# Tracing mutations in a minibinder against a CoA-binding domain

The target, a CoA-binding domain-containing protein: MLPATAPGDNRDMSTSPHRNDDTVIRHLLTTPATWAVVGLSANTQRTAYGVSQFLRSTLGHRIIPVHPRAEEALGETGYAALADIPDGTAVEVVDLFVNSSLVGTIVDEAIAQKDRLGIQALWLQLGVVDEAAAARAAEAGLDVVMNTCPKIEYPRFRV

The starting binder, a 90-residue minibinder: MTRDEIADAFYDFYYYDYSTDEEEAFEYALAIIADNGDELSDEELEQFIDVLLIFLDEYDPDGYDYLRERFAGSSARDRLLRLMARFERQ

Predicted complex (target, then binder):
């Protein structure tokens, strides 16, 4: 039987759910790069902080905090939005700790900033799911990892 | 509540933490805005209303009417309804 989706949504050209590619996940986790983490502030109690510490300390990535308060975190200057990150800053991955109903807006911003920042991939964290936004990002040439966490995935690929 | 405290309740809803129930966070943020909206600028309220409507669009095709009902008892009702009028569908 067909899944329980709205009839109008079925005409929206979404043909299949996104599937994560283990080759992409391995590359993103094991190749040190700059990650802009959307949802990262100085609040050490939020999941974004602990995951960012892991990305920096264990995997050797540089972290750029992105949150409306633009707070410094992990010794790095924070910005209120991706658009505020200065020209000439390379950002290879955008990591999204944004409510699933709202994440599409931030995905569209990342697509708009893609060429300016050099964005190669979007990582929608565990519990963050937006199939239509993932499809738009893929059509724009971005790799997409969705509904998982670097801390969960990394043990699968370490050697 | 201070402006910063009100905004923080909203940011806790907006920026996902998988230890947080999203619907509870939404309702808390909505209640905070309804009870304390007088502490915020029109621009801030309009931005927050927009985000609340985007969230509701996935779950309630009448999200505008839902917010109208939730704001009906607010001391800032007339102001909130005026700002919401920008988002009214034809």
């Amino acid at each position: 039987m067909l899944p329980a989706t709205a009839p109008g949504d079925n005409r929206d050209m979404s043909t299949s759910p996104h599937r994560n590619d283990d080759t992409v996940i391995r590359h993103l986790l094991t190749t040190p790069a700059t990650w802009a983490v959307v949802g990262l502030s100085a609040n050490t109690q939020r999941t974004a902080y602990g995951v960012s510490q892991f990305l920096r300390s264990t995997l050797g990535h540089r972290i750029i905090p992105v949150h409306p308060r633009a707070e410094e975190a992990l010794g790095e200057t924070g910005y209120a939005a991706l658009a505020d990150i200065p020209d000439g800053t390379a950002v290879e991955v955008v990591d999204l700790f944004v409510n699933s109903s709202l994440v599409g807006t931030i995905v569209d911003e990342a697509i708009a900033q893609k060429d300016r920042l050099g964005i190669q991939a979007l990582w929608l964290q565990l519990g963050v799911v937006d199939e239509a936004a993932a499809a738009r990002a893929a059509e724009a040439g971005l790799d997409v990892v969705m509904n998982t966490c670097p801390k969960i995935e990394y043990p699968r690929f370490r050697v | 509540m201070t402006r910063d405290e009100i905004a923080d309740a909203f940011y806790d809803f907006y920026y996902y933490d998988y230890s947080t129930d999203e619907e509870e966070a939404f309702e808390y943020a909505l209640a905070i805005i309804a009870d304390n909206g007088d502490e915020l600028s029109d621009e801030e309220l309009e931005q927050f209303i927009d985000v609340l409507l985007i969230f509701l669009d996935e779950y309630d095709p009448d999200g505008y009417d839902y917010l109208r009902e939730r704001f009906a008892g607010s001391s800032a009702r007339d102001r909130l309804l005026r700002l919401m009028a920008r988002f009214e569908r034809q």

The site consists mostly of target loops. It offers positive charge at Arg46 and Arg69, a largely nonpolar patch formed by Val38, Gly39, His67, Pro68 and Val98, and a stretch from Phe97 to Ser101 that leads into a helix bearing Leu102. The binder meets it with the end of helix 1, the following loop at positions 15 to 18, and parts of helices 2 and 3.

All structures and binding outcomes here are computed predictions, not measurements. Each trial mutates the incumbent, the best design so far, and its mutations carry forward only if the variant takes that place. Target residues are labelled as such; all others belong to the binder.

## Trial 1

The mutations are Tyr18 to Asn, Glu22 to Ala and Ala31 to Ser. Tyr18 rests against target Thr47 and Leu126, Glu22 touches target Asn99, and Ala31 has no steady contact.

The prediction classes this mutant as strongly affinity-reducing. No reliable bound arrangement emerges. Shortening two contacting side chains may be responsible, but their effects cannot be separated.

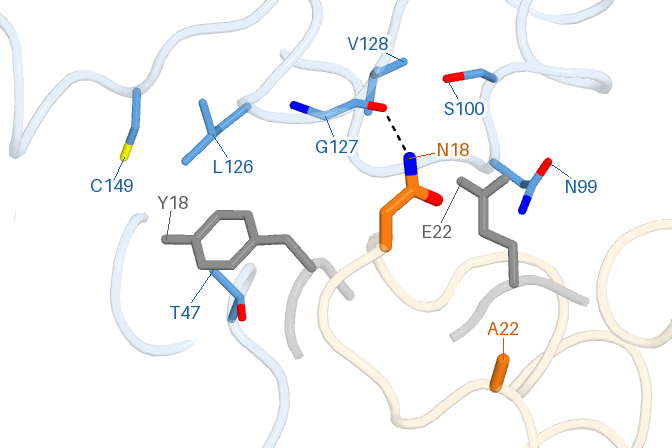
Tyr18 to Asn and Glu22 to Ala near target Thr47, Asn99 and Leu126, with old side chains gray, new ones orange and target residues blue. These views use one predicted model apiece and draw its polar contacts as dashes; the text counts only contacts that most of the models share.

## Trial 2

Asp8 to Asn, Tyr15 to Arg and Tyr16 to Leu come together. Asp8 forms a salt bridge with target Arg69, and Tyr15 fills the nonpolar patch. Tyr16 pairs its backbone with target Phe97 and touches target Val98, Asn99, Gly127 and Val128.

Basically, these mutations push predicted binding sharply downward, leaving the binder's placement uncertain. Arginine is a plausible culprit, bringing positive charge to a nonpolar patch near target Arg46.

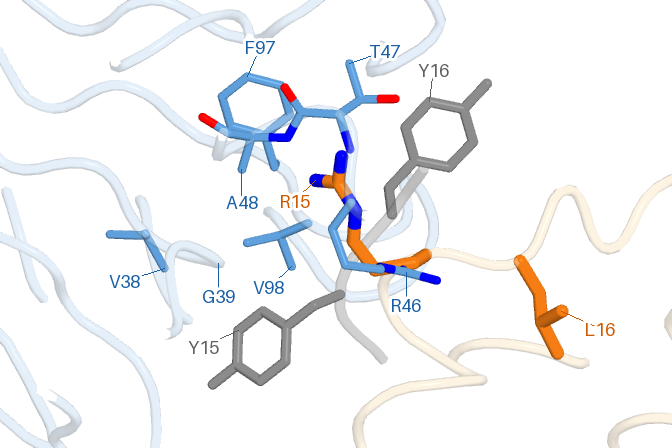
Tyr15 to Arg and Tyr16 to Leu, laid onto the incumbent's pose, near target Val38, Arg46 and Phe97.

## Trial 3

Tyr16 to Gly and Tyr18 to Ile remove two loop rings, which lie beside target Val128 and Leu126, respectively.

Applied to the incumbent, the pair is predicted to disfavor binding. The model finds no convincing complex. Glycine may leave the loop too flexible to hold its backbone bond to target Phe97.

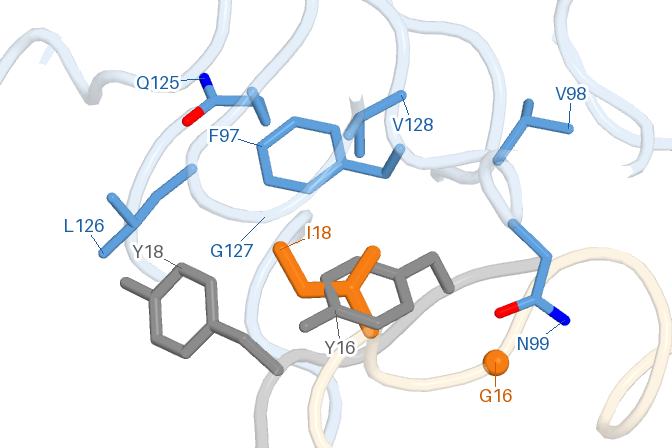
Tyr16 to Gly and Tyr18 to Ile near target Phe97, Leu126 and Val128.

## Trial 4

Tyr15 to Phe removes a hydroxyl from the ring in the nonpolar patch. Tyr18 to Glu replaces the ring touching target Thr47 and Leu126.

Due to these mutations, the modelled interaction is greatly reinforced, and the variant becomes the incumbent. Phe15 keeps the tyrosine's contacts, including a backbone hydrogen bond to target Arg46, while Glu18 only grazes its neighbors. Asp12 gains a backbone bond to that arginine. The patch may prefer a ring with no hydroxyl to bury, or the extra negative charge may suit the nearby arginine.

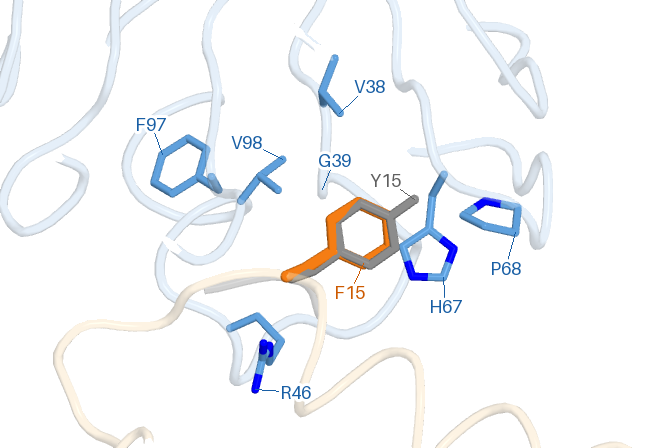
Tyr15 to Phe among target Val38, Gly39, His67, Pro68 and Val98.

## Trial 5

The mutations are Tyr11 to Phe, against target His67 and Pro68, and Phe55 to Thr, against target Ser101.

In this variant, predicted recognition of the target is poorer than in the incumbent. Phe11 keeps both contacts, but Thr55 scarcely reaches target Ser101 and Leu102, and Glu58 loses its hydrogen bond to that serine. Lost bulk at 55 seems the likelier cause.

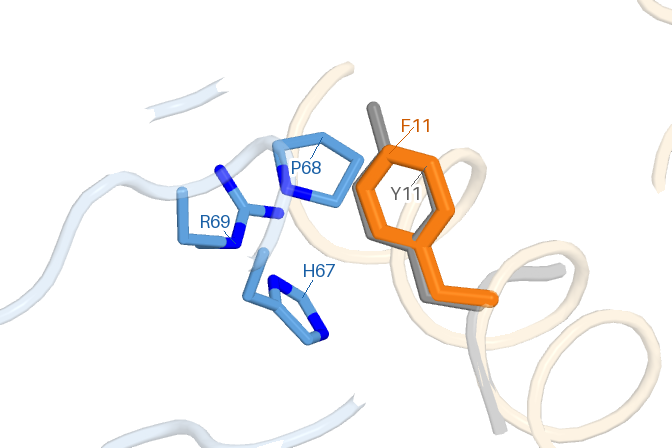
Tyr11 to Phe beside target His67, Pro68 and Arg69.

## Trial 6

Glu43 to Arg, Leu45 to Arg and Gln47 to Leu alter helix 3 positions with no steady target contact.

The mutant's computed classification is affinity-reducing. The new residues also stay clear of the target, although Tyr14 loses contact with target Ile106. Direct contacts explain little; altered charge or helix packing might contribute.

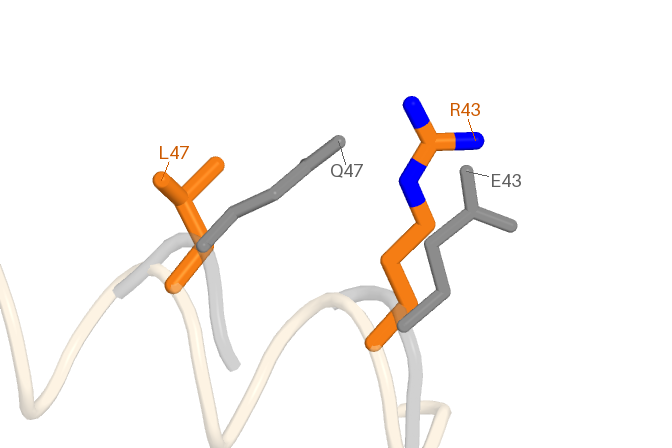
Gln47 to Leu and Glu43 to Arg, with no target residue close enough to draw.

## Trial 7

The mutations are Asp8 to Glu, Asp17 to Asn and Glu22 to Leu. Asp8 pairs with target Arg69, and Glu22 touches target Asn99. Asp17 forms a salt bridge with target Arg46 and hydrogen-bonds to both the backbone and side chain of target Thr47.

Basically, the trio is expected to push binding far downward. No dependable pose remains. Asparagine keeps aspartate's shape but lacks its charge, which could weaken that network, though the other mutations may share responsibility.

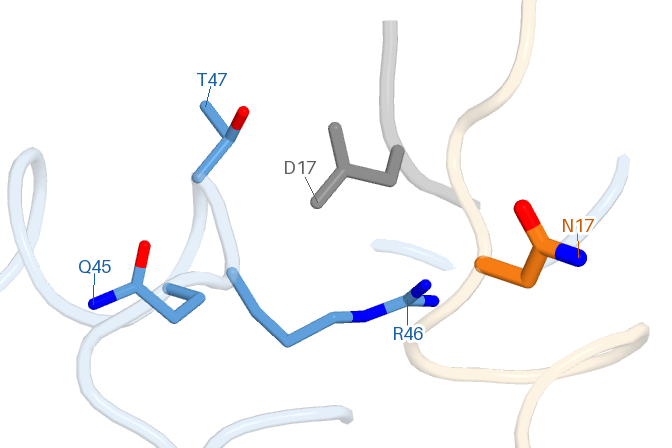
Asp17 to Asn, laid onto the incumbent's pose, near target Gln45, Arg46 and Thr47.

## Trial 8

Phe13 to Ile changes a residue leaning on target Leu102, while Asp17 to Thr changes the partner of target Arg46 and Thr47.

Applied to the incumbent, these mutations strongly disfavor predicted binding. The model cannot place the binder with confidence. Threonine can hydrogen-bond but cannot form a salt bridge, and isoleucine may cover the leucine less well.

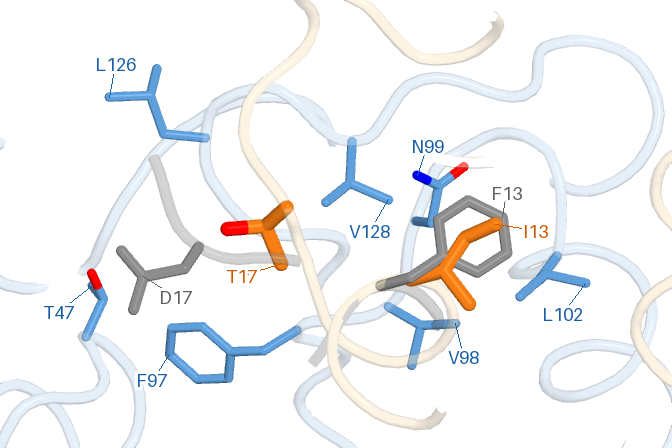
Asp17 to Thr and Phe13 to Ile, with target Thr47, Phe97, Leu102 and Val128.

## Trial 9

Asp17 to Ile accompanies Glu18 to Asp. Asp17 bonds to target Arg46 and Thr47, whereas Glu18 just brushes target Thr47 and Leu126.

Due to this pair, the computed interaction is severely undermined. Ile17 makes none of the aspartate's bonds and merely grazes target Asn99, Asp18 has no steady contact, and Phe15 loses target Val38. An acid one position along apparently cannot stand in for Asp17.

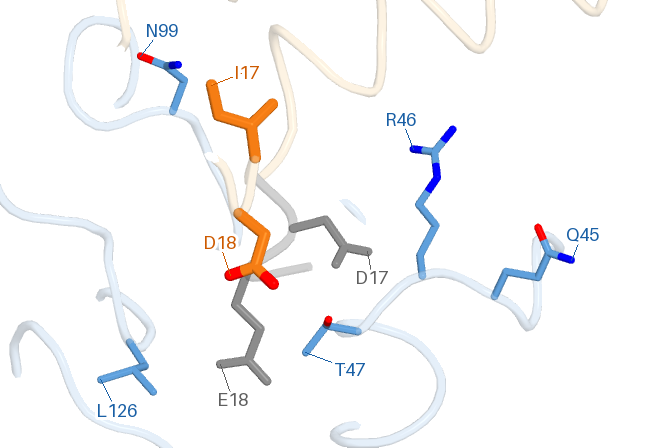
Asp17 to Ile and Glu18 to Asp, with target Arg46, Thr47, Asn99 and Leu126.

## Trial 10

The mutations are Phe15 to Tyr in the nonpolar patch, Tyr16 to Gly alongside target Phe97 and Val98, and Met84 to Leu away from the interface.

In this variant, predicted recognition is much poorer than in the incumbent, with no trustworthy pose. The starting design docks with Tyr15, so suspicion falls more on glycine loosening the loop.

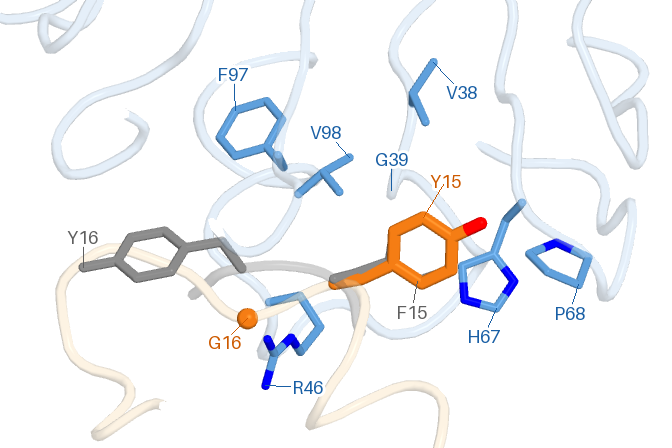
Phe15 to Tyr and Tyr16 to Gly near target Val38, His67, Phe97 and Val98.

## Trial 11

Tyr11 to Leu replaces the ring on target His67 and Pro68, and Phe13 to Trp enlarges the ring on target Leu102.

This mutant is classified as strongly affinity-reducing in the prediction, and its docking is uncertain. Leucine lacks a flat face to lay against proline, and tryptophan may be too bulky; either could matter.

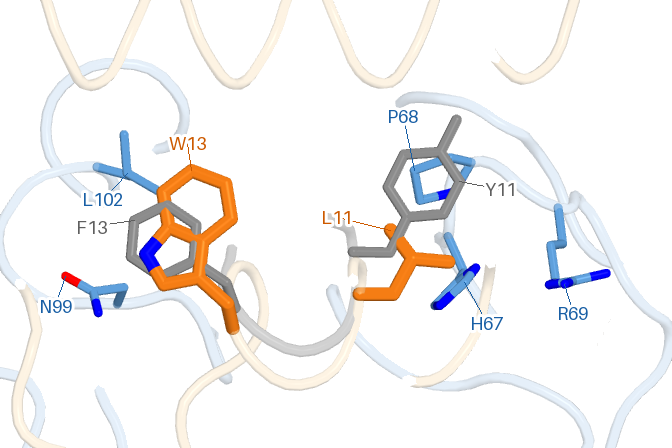
Tyr11 to Leu and Phe13 to Trp near target His67, Pro68 and Leu102.

## Trial 12

The mutations are Ala7 to Val, Tyr16 to Val and Glu58 to Thr. Ala7 has no steady contact, Tyr16 runs along target Phe97 and reaches target Gly127 and Val128, and Glu58 hydrogen-bonds to target Ser101.

Basically, the set pushes predicted binding upward, giving a new incumbent. Val16 keeps the backbone bond to target Phe97, trading the Gly127 and Val128 contacts for target Asn99. Thr58 retains the serine bond, Val7 grazes target Arg69, and Glu22 gains a bond to the backbone of target Ser100. Valine favors an extended backbone and may steady the loop, though its contribution is not isolated.

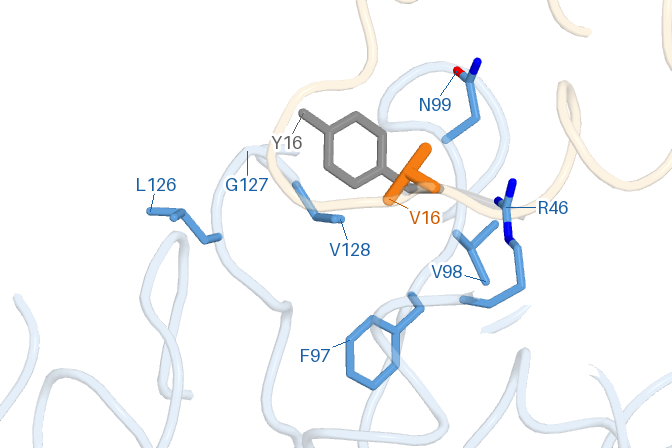
Tyr16 to Val near target Phe97, Val98, Asn99 and Val128.

## Trial 13

Asp17 to Thr replaces the acid bonded to target Arg46 and Thr47. Val51 to Gln replaces a residue touching target Leu102.

Applied to the incumbent, the pair is expected to disfavor binding. The pose shifts: Thr17 sits against target Phe97 and Val128, and Val16 swaps its backbone partner from target Phe97 to Asn99. Gln51 hardly reaches the leucine. The shift suggests that Asp17 holds the loop in register.

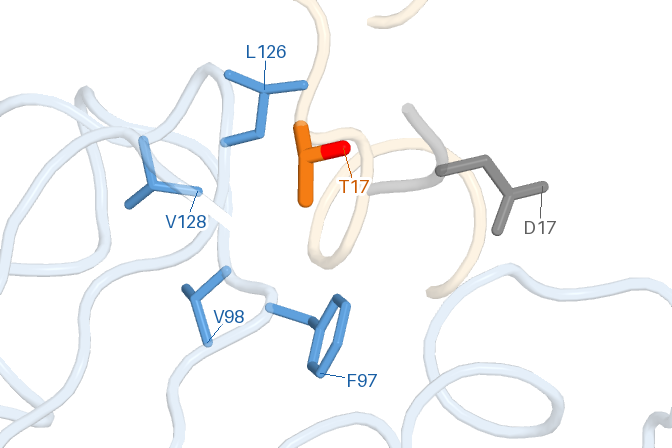
Asp17 to Thr, with the old binder laid onto the new pose, near target Phe97 and Val128.

## Trial 14

Asp12 to Asn neutralizes a salt-bridge partner of target Arg46, and Ile54 to Trp enlarges a contact with target Leu102.

Due to these mutations, the predicted interaction is undermined. Asn12 manages only a hydrogen bond to the arginine. Trp54 still touches the leucine, but Thr58 loses its bond to target Ser101. Lost charge or crowding by the ring could each explain this.

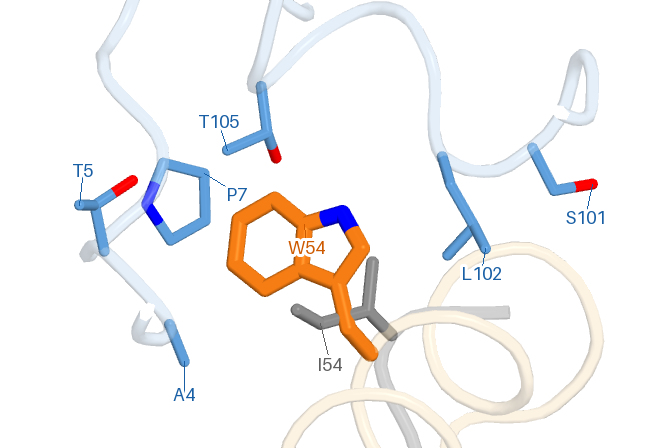
Ile54 to Trp near target Ser101, Leu102 and Thr105.

## Trial 15

The mutations are Tyr14 to Val, Val51 to Gln and Thr58 to Lys. Tyr14 touches target Val98 and Leu102 and pairs its backbone with target Asn99. Val51 also touches the leucine, and Thr58 hydrogen-bonds to target Ser101.

In this variant, modelled recognition is greatly improved over the incumbent, which it replaces. Val14 keeps the backbone bond and leucine contact. Lys58 lies along the serine and forms a salt bridge with target Asp130, while Tyr59 takes up the serine hydrogen bond. The new charge pair is a plausible contributor, as is reduced bulk at 14. Gln51 makes little contact and also appeared in the weaker trial 13, so it may be a passenger.

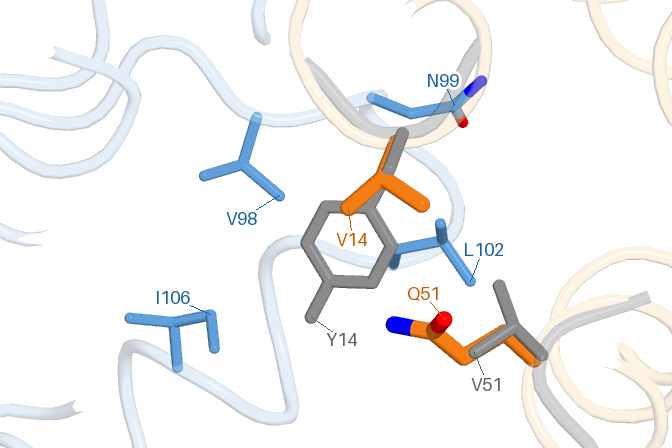
Tyr14 to Val and Val51 to Gln near target Val98, Asn99, Leu102 and Ile106.

## Trial 16

The mutations are Glu22 to Ala, Gln47 to Leu and Asp50 to Arg. Only Glu22 has steady contacts, touching target Asn99 and hydrogen-bonding to the backbone and side chain of target Ser100.

The predicted classification is strongly affinity-reducing. Ala22 only skims target Asn99, and the other two remain out of contact. Losing the serine bonds is the most direct explanation, although Leu47 also featured in the weaker trial 6.

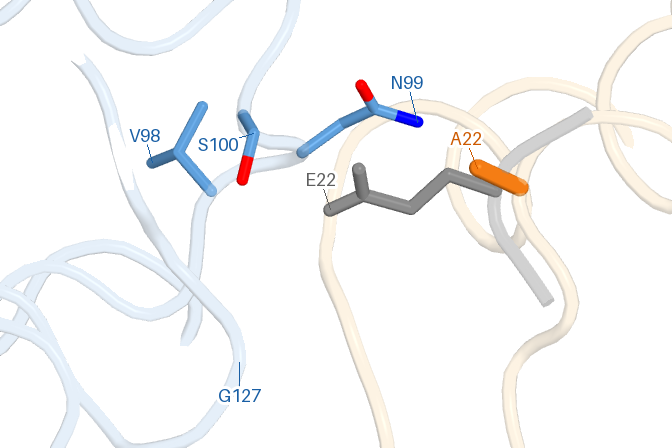
Glu22 to Ala near target Asn99 and Ser100.

## Trial 17

Val16 to Gly comes with Thr20 to Met and Glu44 to Asp. Val16 lies along target Phe97 to Asn99; the others have no steady contact.

Basically, these mutations push computed binding steeply downward. Gly16 loses the backbone bond to target Phe97 and only brushes target Arg46, while Met20 and Asp44 stay clear. Phe15 loses target Val38 and its bond to the arginine. Glycine keeps the backbone bonding groups, so a side chain is probably needed to position them.

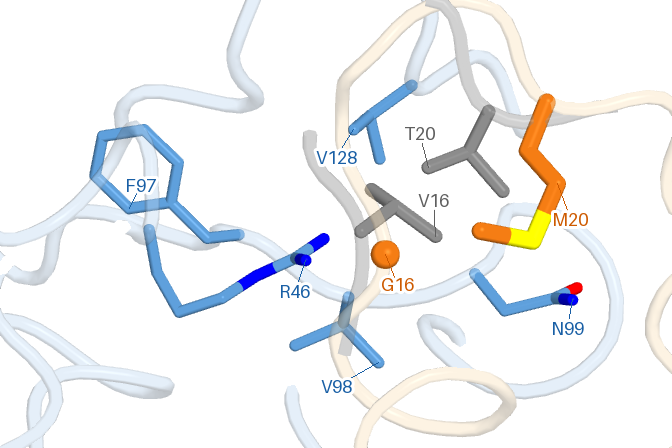
Val16 to Gly and Thr20 to Met, with target Arg46, Phe97, Val98 and Asn99.

## The resulting design

The overall best is the design from trial 15: MTRDEIVDAFYDFVFVDESTDEEEAFEYALAIIADNGDELSDEELEQFIDQLLIFLDKYDPDGYDYLRERFAGSSARDRLLRLMARFERQ

It carries Ala7 to Val, Tyr14 to Val, Tyr15 to Phe, Tyr16 to Val, Tyr18 to Glu, Val51 to Gln and Glu58 to Lys. It is predicted to bind far better than the start, with a confidently modelled interface.

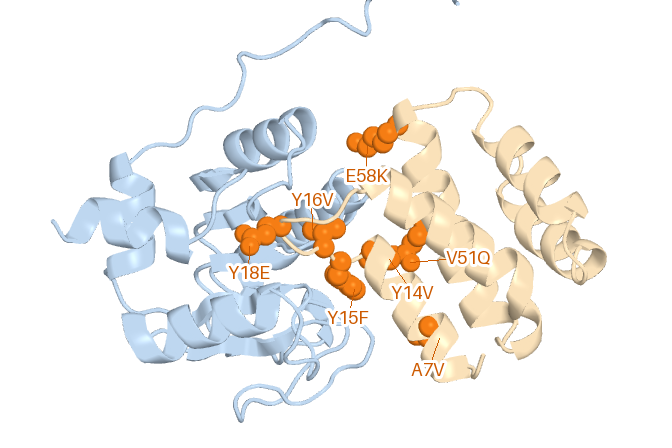
The whole final complex, with the target pale blue, the binder pale orange and side chains that differ from the start as orange spheres.

## What this target wants

The predictions favor a well-positioned segment from 14 to 17. Valines at 14 and 16 support backbone bonds to target Asn99 and Phe97, Phe15 fills the nonpolar patch, and Asp17 grips target Arg46 and Thr47. Beside them, Phe13 and Ile54 cover target Leu102, and rings at 11 and 55 meet target Pro68 and Ser101.

Around this core, the predictions favor matched charges and hydrogen bonds: acids at 4 and 8 for target Arg69, Asp12 for target Arg46, Glu22 for target Ser100, and Lys58 for target Asp130. Tyrosine is dispensable at 14, 15, 16 and 18.

The models argue against glycine at 16 and against replacing Asp17 or Glu22, since every such variant fared worse. With less evidence, they also disfavor arginine at 15 and tryptophan at 13 or 54. Because mutations always came in groups, each single-position preference remains an inference.